Binder design against a helical face of carboxymuconolactone decarboxylase

An arginine set among glutamates marks a largely helical site on carboxymuconolactone decarboxylase, the target of this 87-residue minibinder. All structures and effects described here are computed, and none has been confirmed by experiment.

Target sequence: MEQDRYELGLQKLAEVDGRGGEEVIAGLRHIAPDLGTYIIEFAFGDIYCREGLTLPERELITLSSLLTAGGCEPQLEVHIHGALNVGIPPRKVIETFIQCIPYTGFPKVLNAVGVAKKVFADRDINLENSQE

Starting binder sequence: GADVAGMSPAERRHYRMKELLVEYANAPDEADEDLLDELVEAVRDHYGDDIFDATQRSRLATQARISRKIYGPMDLDDAELVLDILA

The predicted pose of the binder on its target:
Amino acid sequence: MEQDRYELGLQKLAEVDGRGGEEVIAGLRHIAPDLGTYIIEFAFGDIYCREGLTLPERELITLSSLLTAGGCEPQLEVHIHGALNVGIPPRKVIETFIQCIPYTGFPKVLNAVGVAKKVFADRDINLENSQE
Amino acid sequence: GADVAGMSPAERRHYRMKELLVEYANAPDEADEDLLDELVEAVRDHYGDDIFDATQRSRLATQARISRKIYGPMDLDDAELVLDILA
């Protein structure tokens, strides 16, 4: 076999979540390795590899979904990095969260902005000077 | 040549795997199949033969290519992460 769902998933995981995603998978090895396989194969190998949406479009949808569900701040942190990795500007991440307010309300959006502040600080991103 | 003196046999095998993976991943232009074979043998020496089959060899090579293409040159901490995913 030339390439399986796992290898496709590994590539897509690295393209989107980067090292942070790989650390999540590695952290599951000793407690729930099959969960890591499901993430790699299904989430990344199958869903993220579908045609019809670009990776930036998929990340905006993923961010909005995690924000709306609530209680997913660790996953939101990984996927804010993911959004930046696939070329979404930091300001557009914030605009995406703001777009959620009419349908989700302020508290979950404020929580998401708090996570984004942490990610931007970790990357030395300063929106006061940012053009995007 | 790191400070391998005082390492247990298992620690030396683990360190050797990481060194080989770094060498394989950082090789110029194309994957060296001889290096990959040597790496596979080191992984088998450390984790046992039952962990490693042809599928896992392919996945190890894929992780090295991902590292070269996306992250830049691999260091020993990167290699440990890759082995933690696959082993």
């Amino acid at each position: 076999m030339e390439q399986d769902r796992y290898e496709l998933g590994l590539q897509k995981l690295a393209e989107v979540d980067g090292r942070g995603g790989e650390e999540v998978i590695a952290g599951l090895r000793h407690i729930a390795p099959d969960l890591g396989t499901y993430i790699i194969e299904f989430a990344f190998g199958d869903i993220y590899c579908r045609e019809g949406l670009t990776l930036p479009e998929r990340e905006l949808i993923t961010l909005s979904s995690l924000l709306t569900a609530g209680g997913c701040e660790p996953q939101l942190e990984v996927h804010i990095h993911g959004a930046l990795n696939v070329g979404i500007p930091p300001r557009k991440v914030i605009e995406t969260f703001i777009q959620c307010i009419p349908y989700t309300g302020f508290p979950k959006v404020l929580n998401a902005v708090g996570v984004a502040k942490k990610v931007f600080a970790d990357r030395d991103i300063n929106l006061e000077n940012s053009q995007e | 040549g790191a400070d391998v003196a005082g390492m247990s046999p298992a620690e030396r095998r683990h360190y050797r795997m990481k060194e080989l993976l770094v060498e394989y991943a950082n090789a110029p232009d194309e994957a060296d199949e001889d290096l990959l074979d040597e790496l596979v043998e080191a992984v088998r020496d450390h984790y046992g033969d039952d962990i490693f089959d042809a599928t896992q060899r392919s996945r190890l090579a894929t992780q090295a290519r991902i590292s070269r293409k996306i992250y830049g040159p691999m260091d020993l901490d990167d290699a440990e992460l890759v082995l933690d995913i696959l082993a």

In the starting model, the binder's third helix runs along the target from D4 and E7, past L10 and A14, to R19 and E22. Its fourth helix meets target R19, E22, E23, I25, A26 and Y6. Every change is made in the binder, and each step is built on and compared with the best design so far.

Step 1 introduces D49→S and gives no shift in predicted binding. Neither aspartate nor serine at this loop position makes steady contact with the target, so the lost charge probably matters little. Elsewhere, binder S67 and L81 pick up target R19 while binder Y71 leaves target A14, with no net benefit. The starting design is kept.

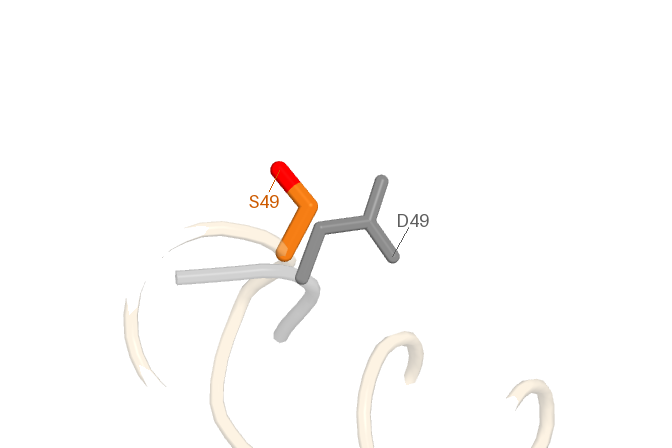
D49→S is shown with the old side chain in gray and the new one in orange; target residues, blue in the close-ups, are too distant to appear here. The close-ups each come from a single predicted structure, whose polar contacts are dashed; some don't hold up in repeat predictions, and the text doesn't count them.

In step 2, the variant with H46→F and I85→L looks like a better binder in the prediction. Position 46, in the second helix, makes no steady target contact with either residue. In the fourth helix, I85 lies against target E22, I25 and A26, whereas L85 exchanges A26 for L10. Leucine branches farther from the backbone and favors helices more than isoleucine, which may help it fit this partly nonpolar patch. Binder L86 also reaches target L10, and binder R65 gains a hydrogen bond to target Q11. The contributions of the two changes cannot be separated, and both are carried forward.

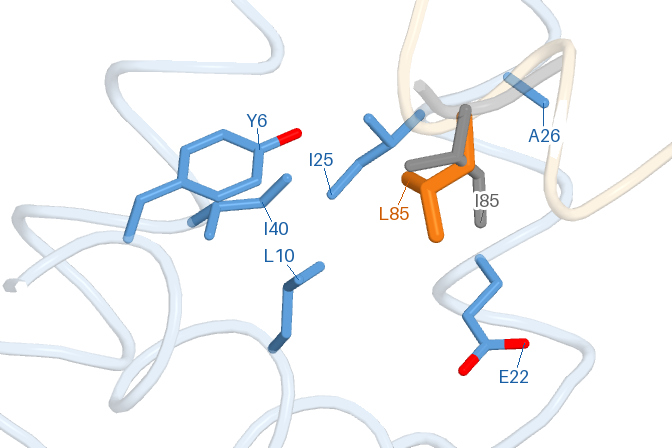
I85→L is shown with target Y6, L10, E22, I25, A26 and I40.

Step 3 combines S58→A, T62→I and L81→I, and the predicted interaction suffers greatly. No reliable binding arrangement emerges. Binder S58 and T62 had each hydrogen-bonded to target E7 from the third helix, while binder L81 rested on target E22 and E23. Alanine and isoleucine lack hydroxyl groups, so leaving E7 without those partners is a plausible cause, although the change at 81 may contribute. The variant is discarded.

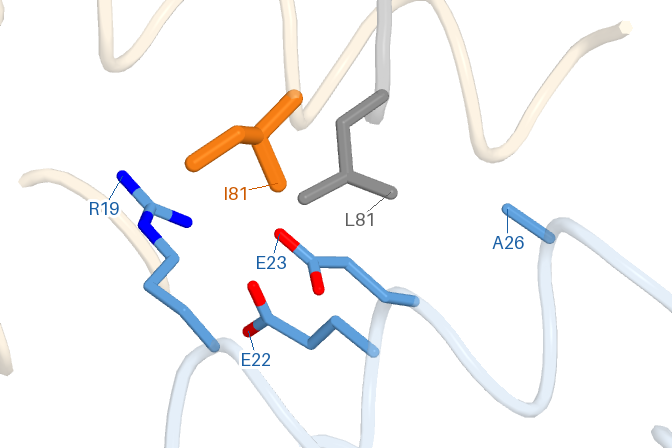
L81→I is shown with target R19, E22, E23 and A26.

Step 4 introduces A42→L and S67→E, and the result is a steep decline in predicted binding. Binder A42, in the second helix, had no steady target contact, and binder S67, in the third, only grazed target R19. The variant cannot be placed on the target with confidence, and these sparse contacts do not explain why. Neither change is kept.

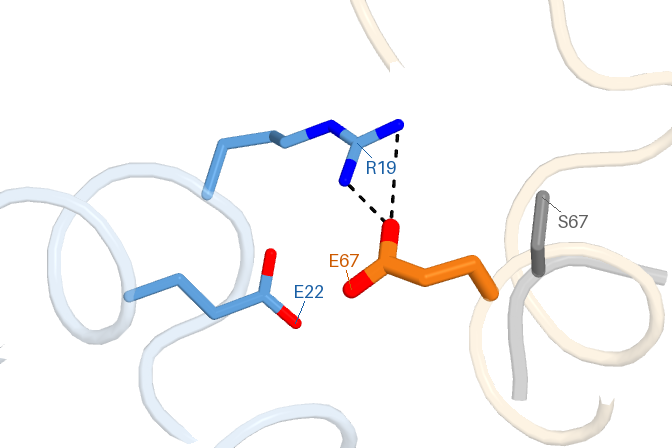
S67→E is shown with target R19 and E22.

In step 5, the variant with D84→E, L85→S and L86→D is modelled as a far worse binder. Its position on the target becomes uncertain. Binder D84 had only brushed target A26 and R29, but binder L85 covered target L10, E22 and I25, and binder L86 also lay on that L10. Replacing both leucines with small polar residues probably strips the fourth helix of much of its hydrophobic contact. All three changes are dropped.

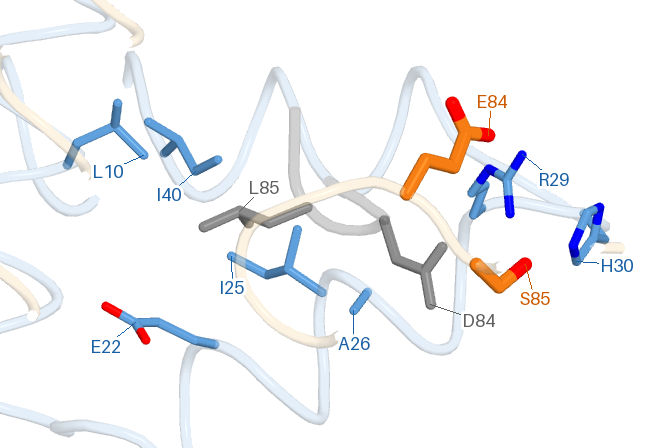
L85→S and D84→E are laid onto the earlier design's pose, with target L10, E22, I25, A26, R29, H30 and I40.

Step 6 pairs D53→P with Q63→K, and the predicted interaction benefits. Both lie in the third helix, where position 53 has no steady target contact before or after. Binder Q63 had been only marginally in touch with target L10 and E22. Lysine lays its carbon chain on L10 and forms a salt bridge with E22, a good match for a nonpolar surface beside an acid. This may account for the gain, though the proline could also contribute. Binder I66 and Y71 leave target A14, and binder R65 loses its bond to target Q11. Both changes join the best design so far.

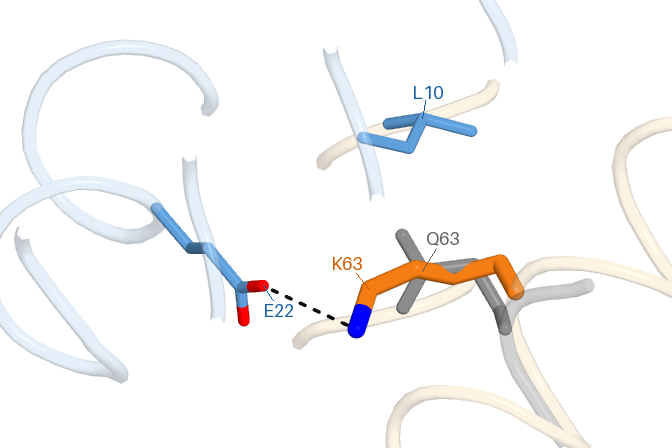
Q63→K is shown with target L10 and E22.

Step 7 introduces R59→Y, K63→H and I66→R, and predicted binding falls sharply. No dependable model of the complex results. Binder R59 had formed a salt bridge with target D4 while lying on Y6 and E7, binder K63 had paired with target E22, and binder I66 had covered target L10 and Q11. The changes remove the positive charge facing each acid and put one on a hydrophobic contact, any of which could be harmful. The variant is set aside.

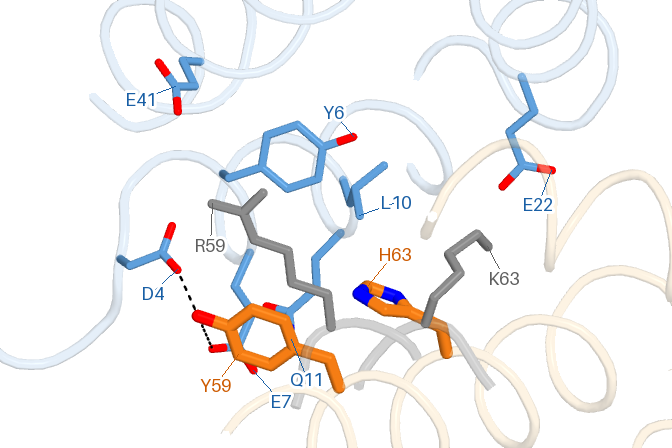
R59→Y and K63→H are shown with target D4, Y6, E7, L10, Q11, E22 and E41.

In step 8, the variant with T62→K and L86→P looks like a far weaker binder in the prediction. It finds no well-defined placement. Lysine could in principle pair with target E7, but it is much longer than the threonine that hydrogen-bonded to that residue and sat against it. Proline removes the leucine touching target Y6 and may distort the end of the binder's fourth helix. Either could be responsible, and neither is retained.

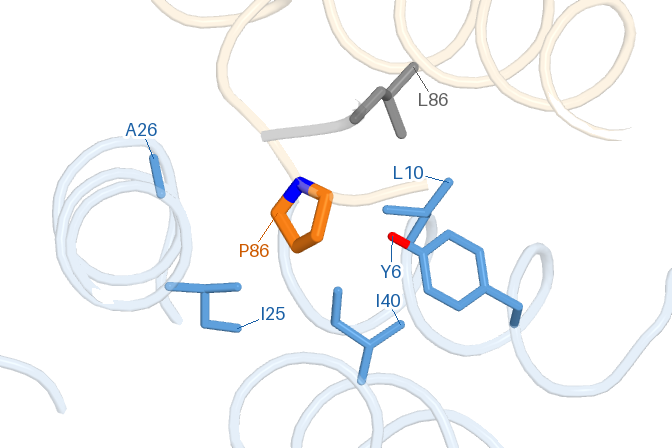
L86→P is laid onto the earlier design's pose, with target Y6, L10, I25, A26 and I40.

Step 9 combines T62→F, Y71→H and L81→W, and the modelled interaction suffers severely. The binding geometry is left unresolved. Binder Y71 had lain against target G18, R19 and E22, hydrogen-bonding to E22 and to the backbone of G18 and R19. Histidine is probably too short to reproduce this. Phenylalanine also removes the hydroxyl facing target E7, and tryptophan adds bulk where binder L81 met target R19, E22 and E23. The set is rejected.

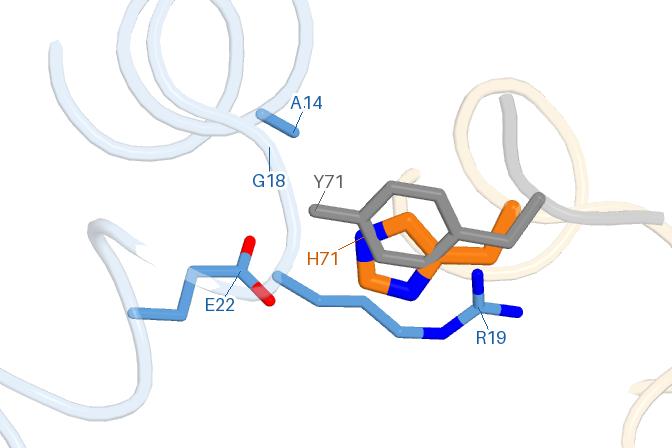
Y71→H is laid onto the earlier design's pose, with target A14, G18, R19 and E22.

Step 10 introduces S67→E alone and gives an improvement in predicted binding. The serine had no steady target contact, whereas the glutamate forms a salt bridge with target R19. That pairing appears to outweigh the like charges now close together, binder E67 near target E22 and binder K63 near target R19. Binder K63 also leaves target L10, while binder Y71 and D84 settle on target A14 and A26, respectively. The same glutamate was part of the loss in step 4, which suggests that A42→L was at fault there, or that E67 needs the changes adopted since, such as K63. S67→E is carried forward.

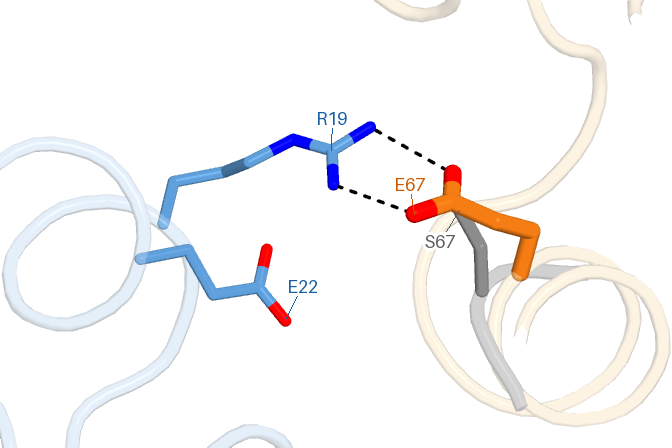
S67→E is shown with target R19 and E22.

In step 11, the variant with V40→T, V43→F and Y47→V is predicted to be a better binder. None of these new second-helix residues contacts the target steadily, and the old Y47 only skimmed target R29. The visible gain is that binder F46 now rests against R29. Repacking within the binder may be involved, but the contacts do not establish a cause. All three changes are kept.

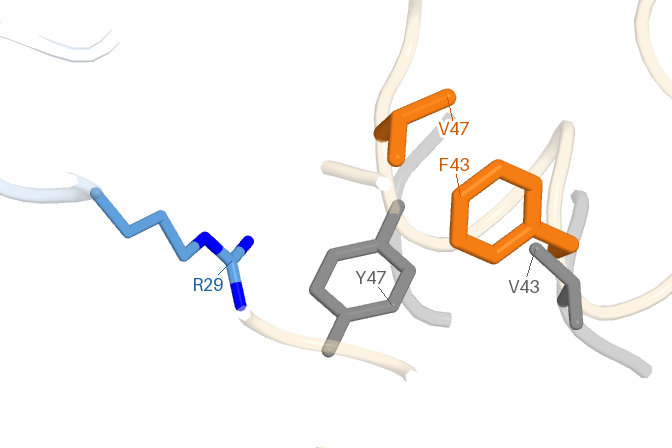
Y47→V and V43→F are shown with target R29.

Step 12 makes the change F46→L, and the predicted interaction is essentially unaffected. The phenylalanine lay against target R29, while leucine makes no steady target contact. That contact therefore seems dispensable, and it is unlikely to be the whole explanation for step 11. The best design so far keeps F46.

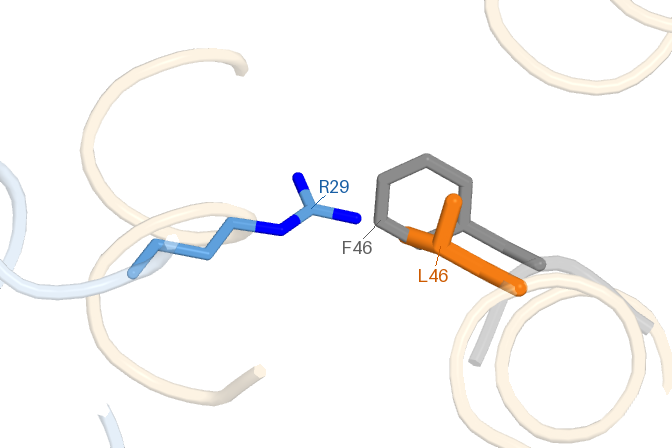
F46→L is shown with target R29.

Step 13 introduces K63→Q and L85→I, both starting residues, and the result is a large decline in predicted binding. Glutamine touches target L10 but offers only a hydrogen bond to target E22 in place of the salt bridge. Isoleucine keeps target E22 and I25, adds A26 and makes a backbone hydrogen bond to target Y6. Meanwhile, binder Y71 loses its packing on target A14 and G18 and its hydrogen bond to E22. The lost charge pair and the loosened tyrosine may outweigh the new contacts. K63 and L85 stay.

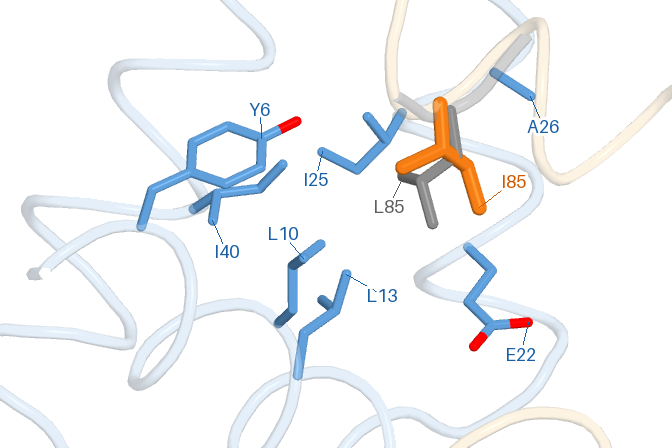
L85→I is shown with target Y6, L10, L13, E22, I25, A26 and I40.

In step 14, the variant with R59→Q and D84→N looks like a much poorer binder in the model. No trustworthy docked arrangement is found. Binder R59 had paired with target D4, and binder D84 had by now formed a salt bridge with target R29. Neutral amides can sustain neither, so the variant probably loses a charge pair at each end of the site. It is not taken forward.

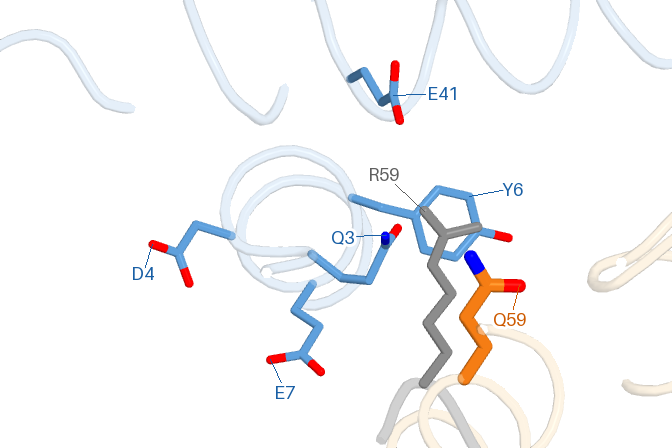
R59→Q is shown with target Q3, D4, Y6, E7 and E41.

Step 15 makes the single change R59→K, and the predicted interaction suffers heavily. Arginine bridged to target D4 and lay along Y6 and E7, but lysine retains only a faint contact with E7. Binder L86 also comes away from target Y6. Since the charge is unchanged, the position appears to need the reach and flat guanidinium group of arginine, consistent with steps 7 and 14. R59 is retained.

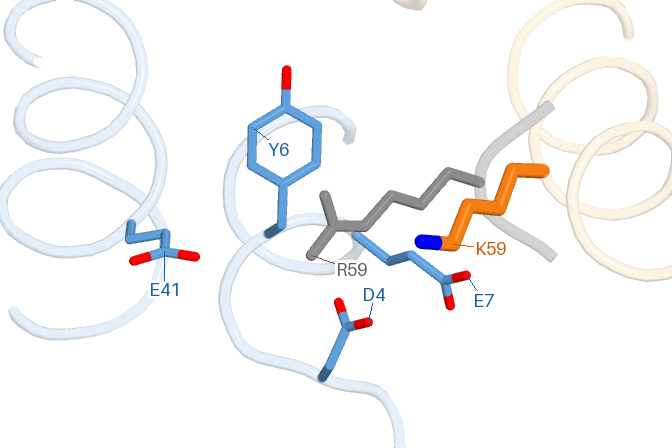
R59→K is shown with target D4, Y6, E7 and E41.

Step 16 introduces F46→Y and S58→T, and computed binding drops steeply. The variant has no reliable placement on the target. Tyrosine adds a hydroxyl to the ring that touched target R29. Threonine keeps the hydroxyl with which serine bound target E7 but adds a methyl group that might crowd it. Both changes are modest, and the contacts do not show which is responsible. Both are dropped.

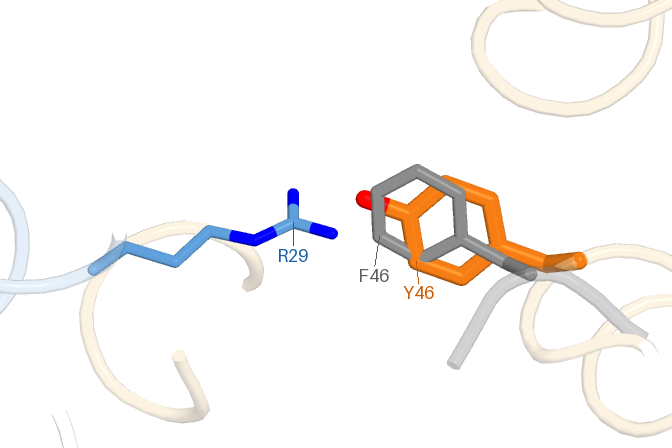
F46→Y is laid onto the earlier design's pose, with target R29.

In step 17, the variant with S58→H and L85→Y is predicted to be a far worse binder. The model cannot settle how it meets the target. Histidine replaces the small hydrogen-bond donor at target E7, and tyrosine replaces the leucine fitted against target E22 and I25. Either ring may be too bulky for its place, and the variant is discarded.

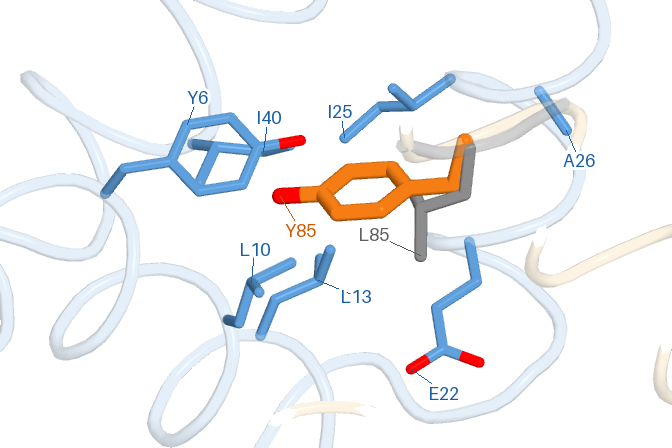
L85→Y is shown with target Y6, L10, L13, E22, I25, A26 and I40.

Step 18 makes the change S58→G, and the modelled interaction suffers greatly. The hydrogen bond to target E7 disappears, leaving only a glancing contact, and glycine may also loosen the third helix. With the losses that accompanied alanine, threonine and histidine here, this suggests a need for a small, precisely placed hydroxyl. S58 stays.

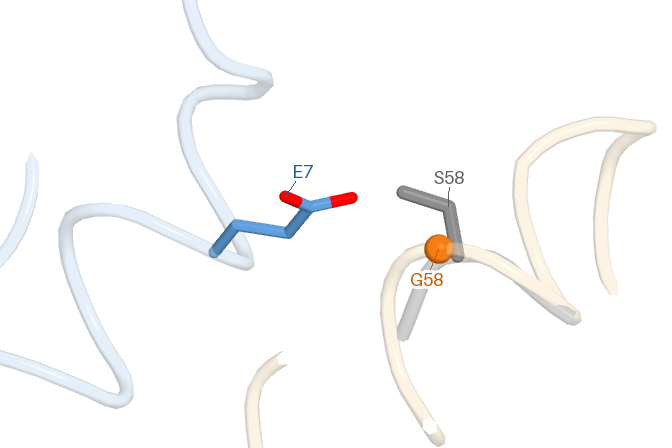
S58→G is shown with target E7.

Step 19 introduces L81→R, D84→Y and L86→M, and the result is a large fall in predicted binding. Arginine gains a salt bridge with target E23 but brings its positive charge close to target R19, on which the leucine had packed. Tyrosine still touches target A26 and R29 but gives up the salt bridge to R29. Methionine only grazes target Y6 and L10, where leucine had steady contact, and binder F46 leaves target R29. The new charge pair apparently cannot offset these costs, and the changes are rejected.

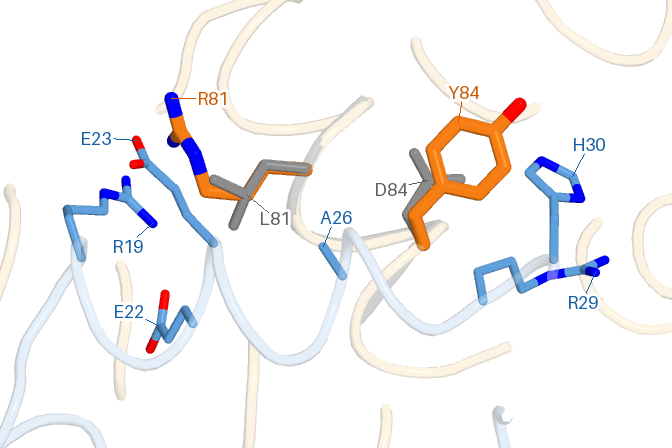
L81→R and D84→Y are shown with target R19, E22, E23, A26, R29 and H30.

The best design overall comes from step 11 and carries V40→T, V43→F, H46→F, Y47→V, D53→P, Q63→K, S67→E and I85→L. It is predicted to bind far better than the starting design, and its interface is modelled with confidence.

Final binder sequence: GADVAGMSPAERRHYRMKELLVEYANAPDEADEDLLDELTEAFRDFVGDDIFPATQRSRLATKARIERKIYGPMDLDDAELVLDLLA

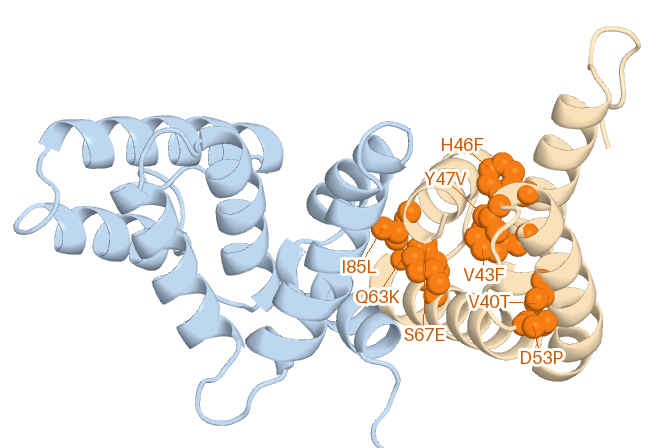
The final complex is shown with the target in pale blue, the binder in pale orange and the side chains that differ from the start as orange spheres.

The predictions favor a binder that answers this target's charges with well-placed side chains on its third and fourth helices. Single changes support arginine at binder position 59 for target D4, Y6 and E7, serine at 58 for target E7, and glutamate at 67 for target R19. Combined changes and the final contacts also point to threonine at 62 for target E7, lysine at 63 for target E22, and aspartates at 78 and 84 for target R19 and R29, respectively.

Around these pairs, the models favor tyrosine at binder position 71, which both packs and hydrogen-bonds around target G18, R19 and E22. They retain isoleucines at 66 and 70 over target L10, Q11, A14 and E15, and leucines at 81, 85 and 86 against target R19, E23, E22, I25, Y6 and L10. Binder position 49 accepts serine and 46 accepts leucine without predicted cost. The changes to avoid are replacements of binder R59 or S58, even by similar residues, and, on the less direct evidence of combined changes, removing the salt bridges or putting polar, bulky or helix-breaking residues in place of the fourth-helix leucines.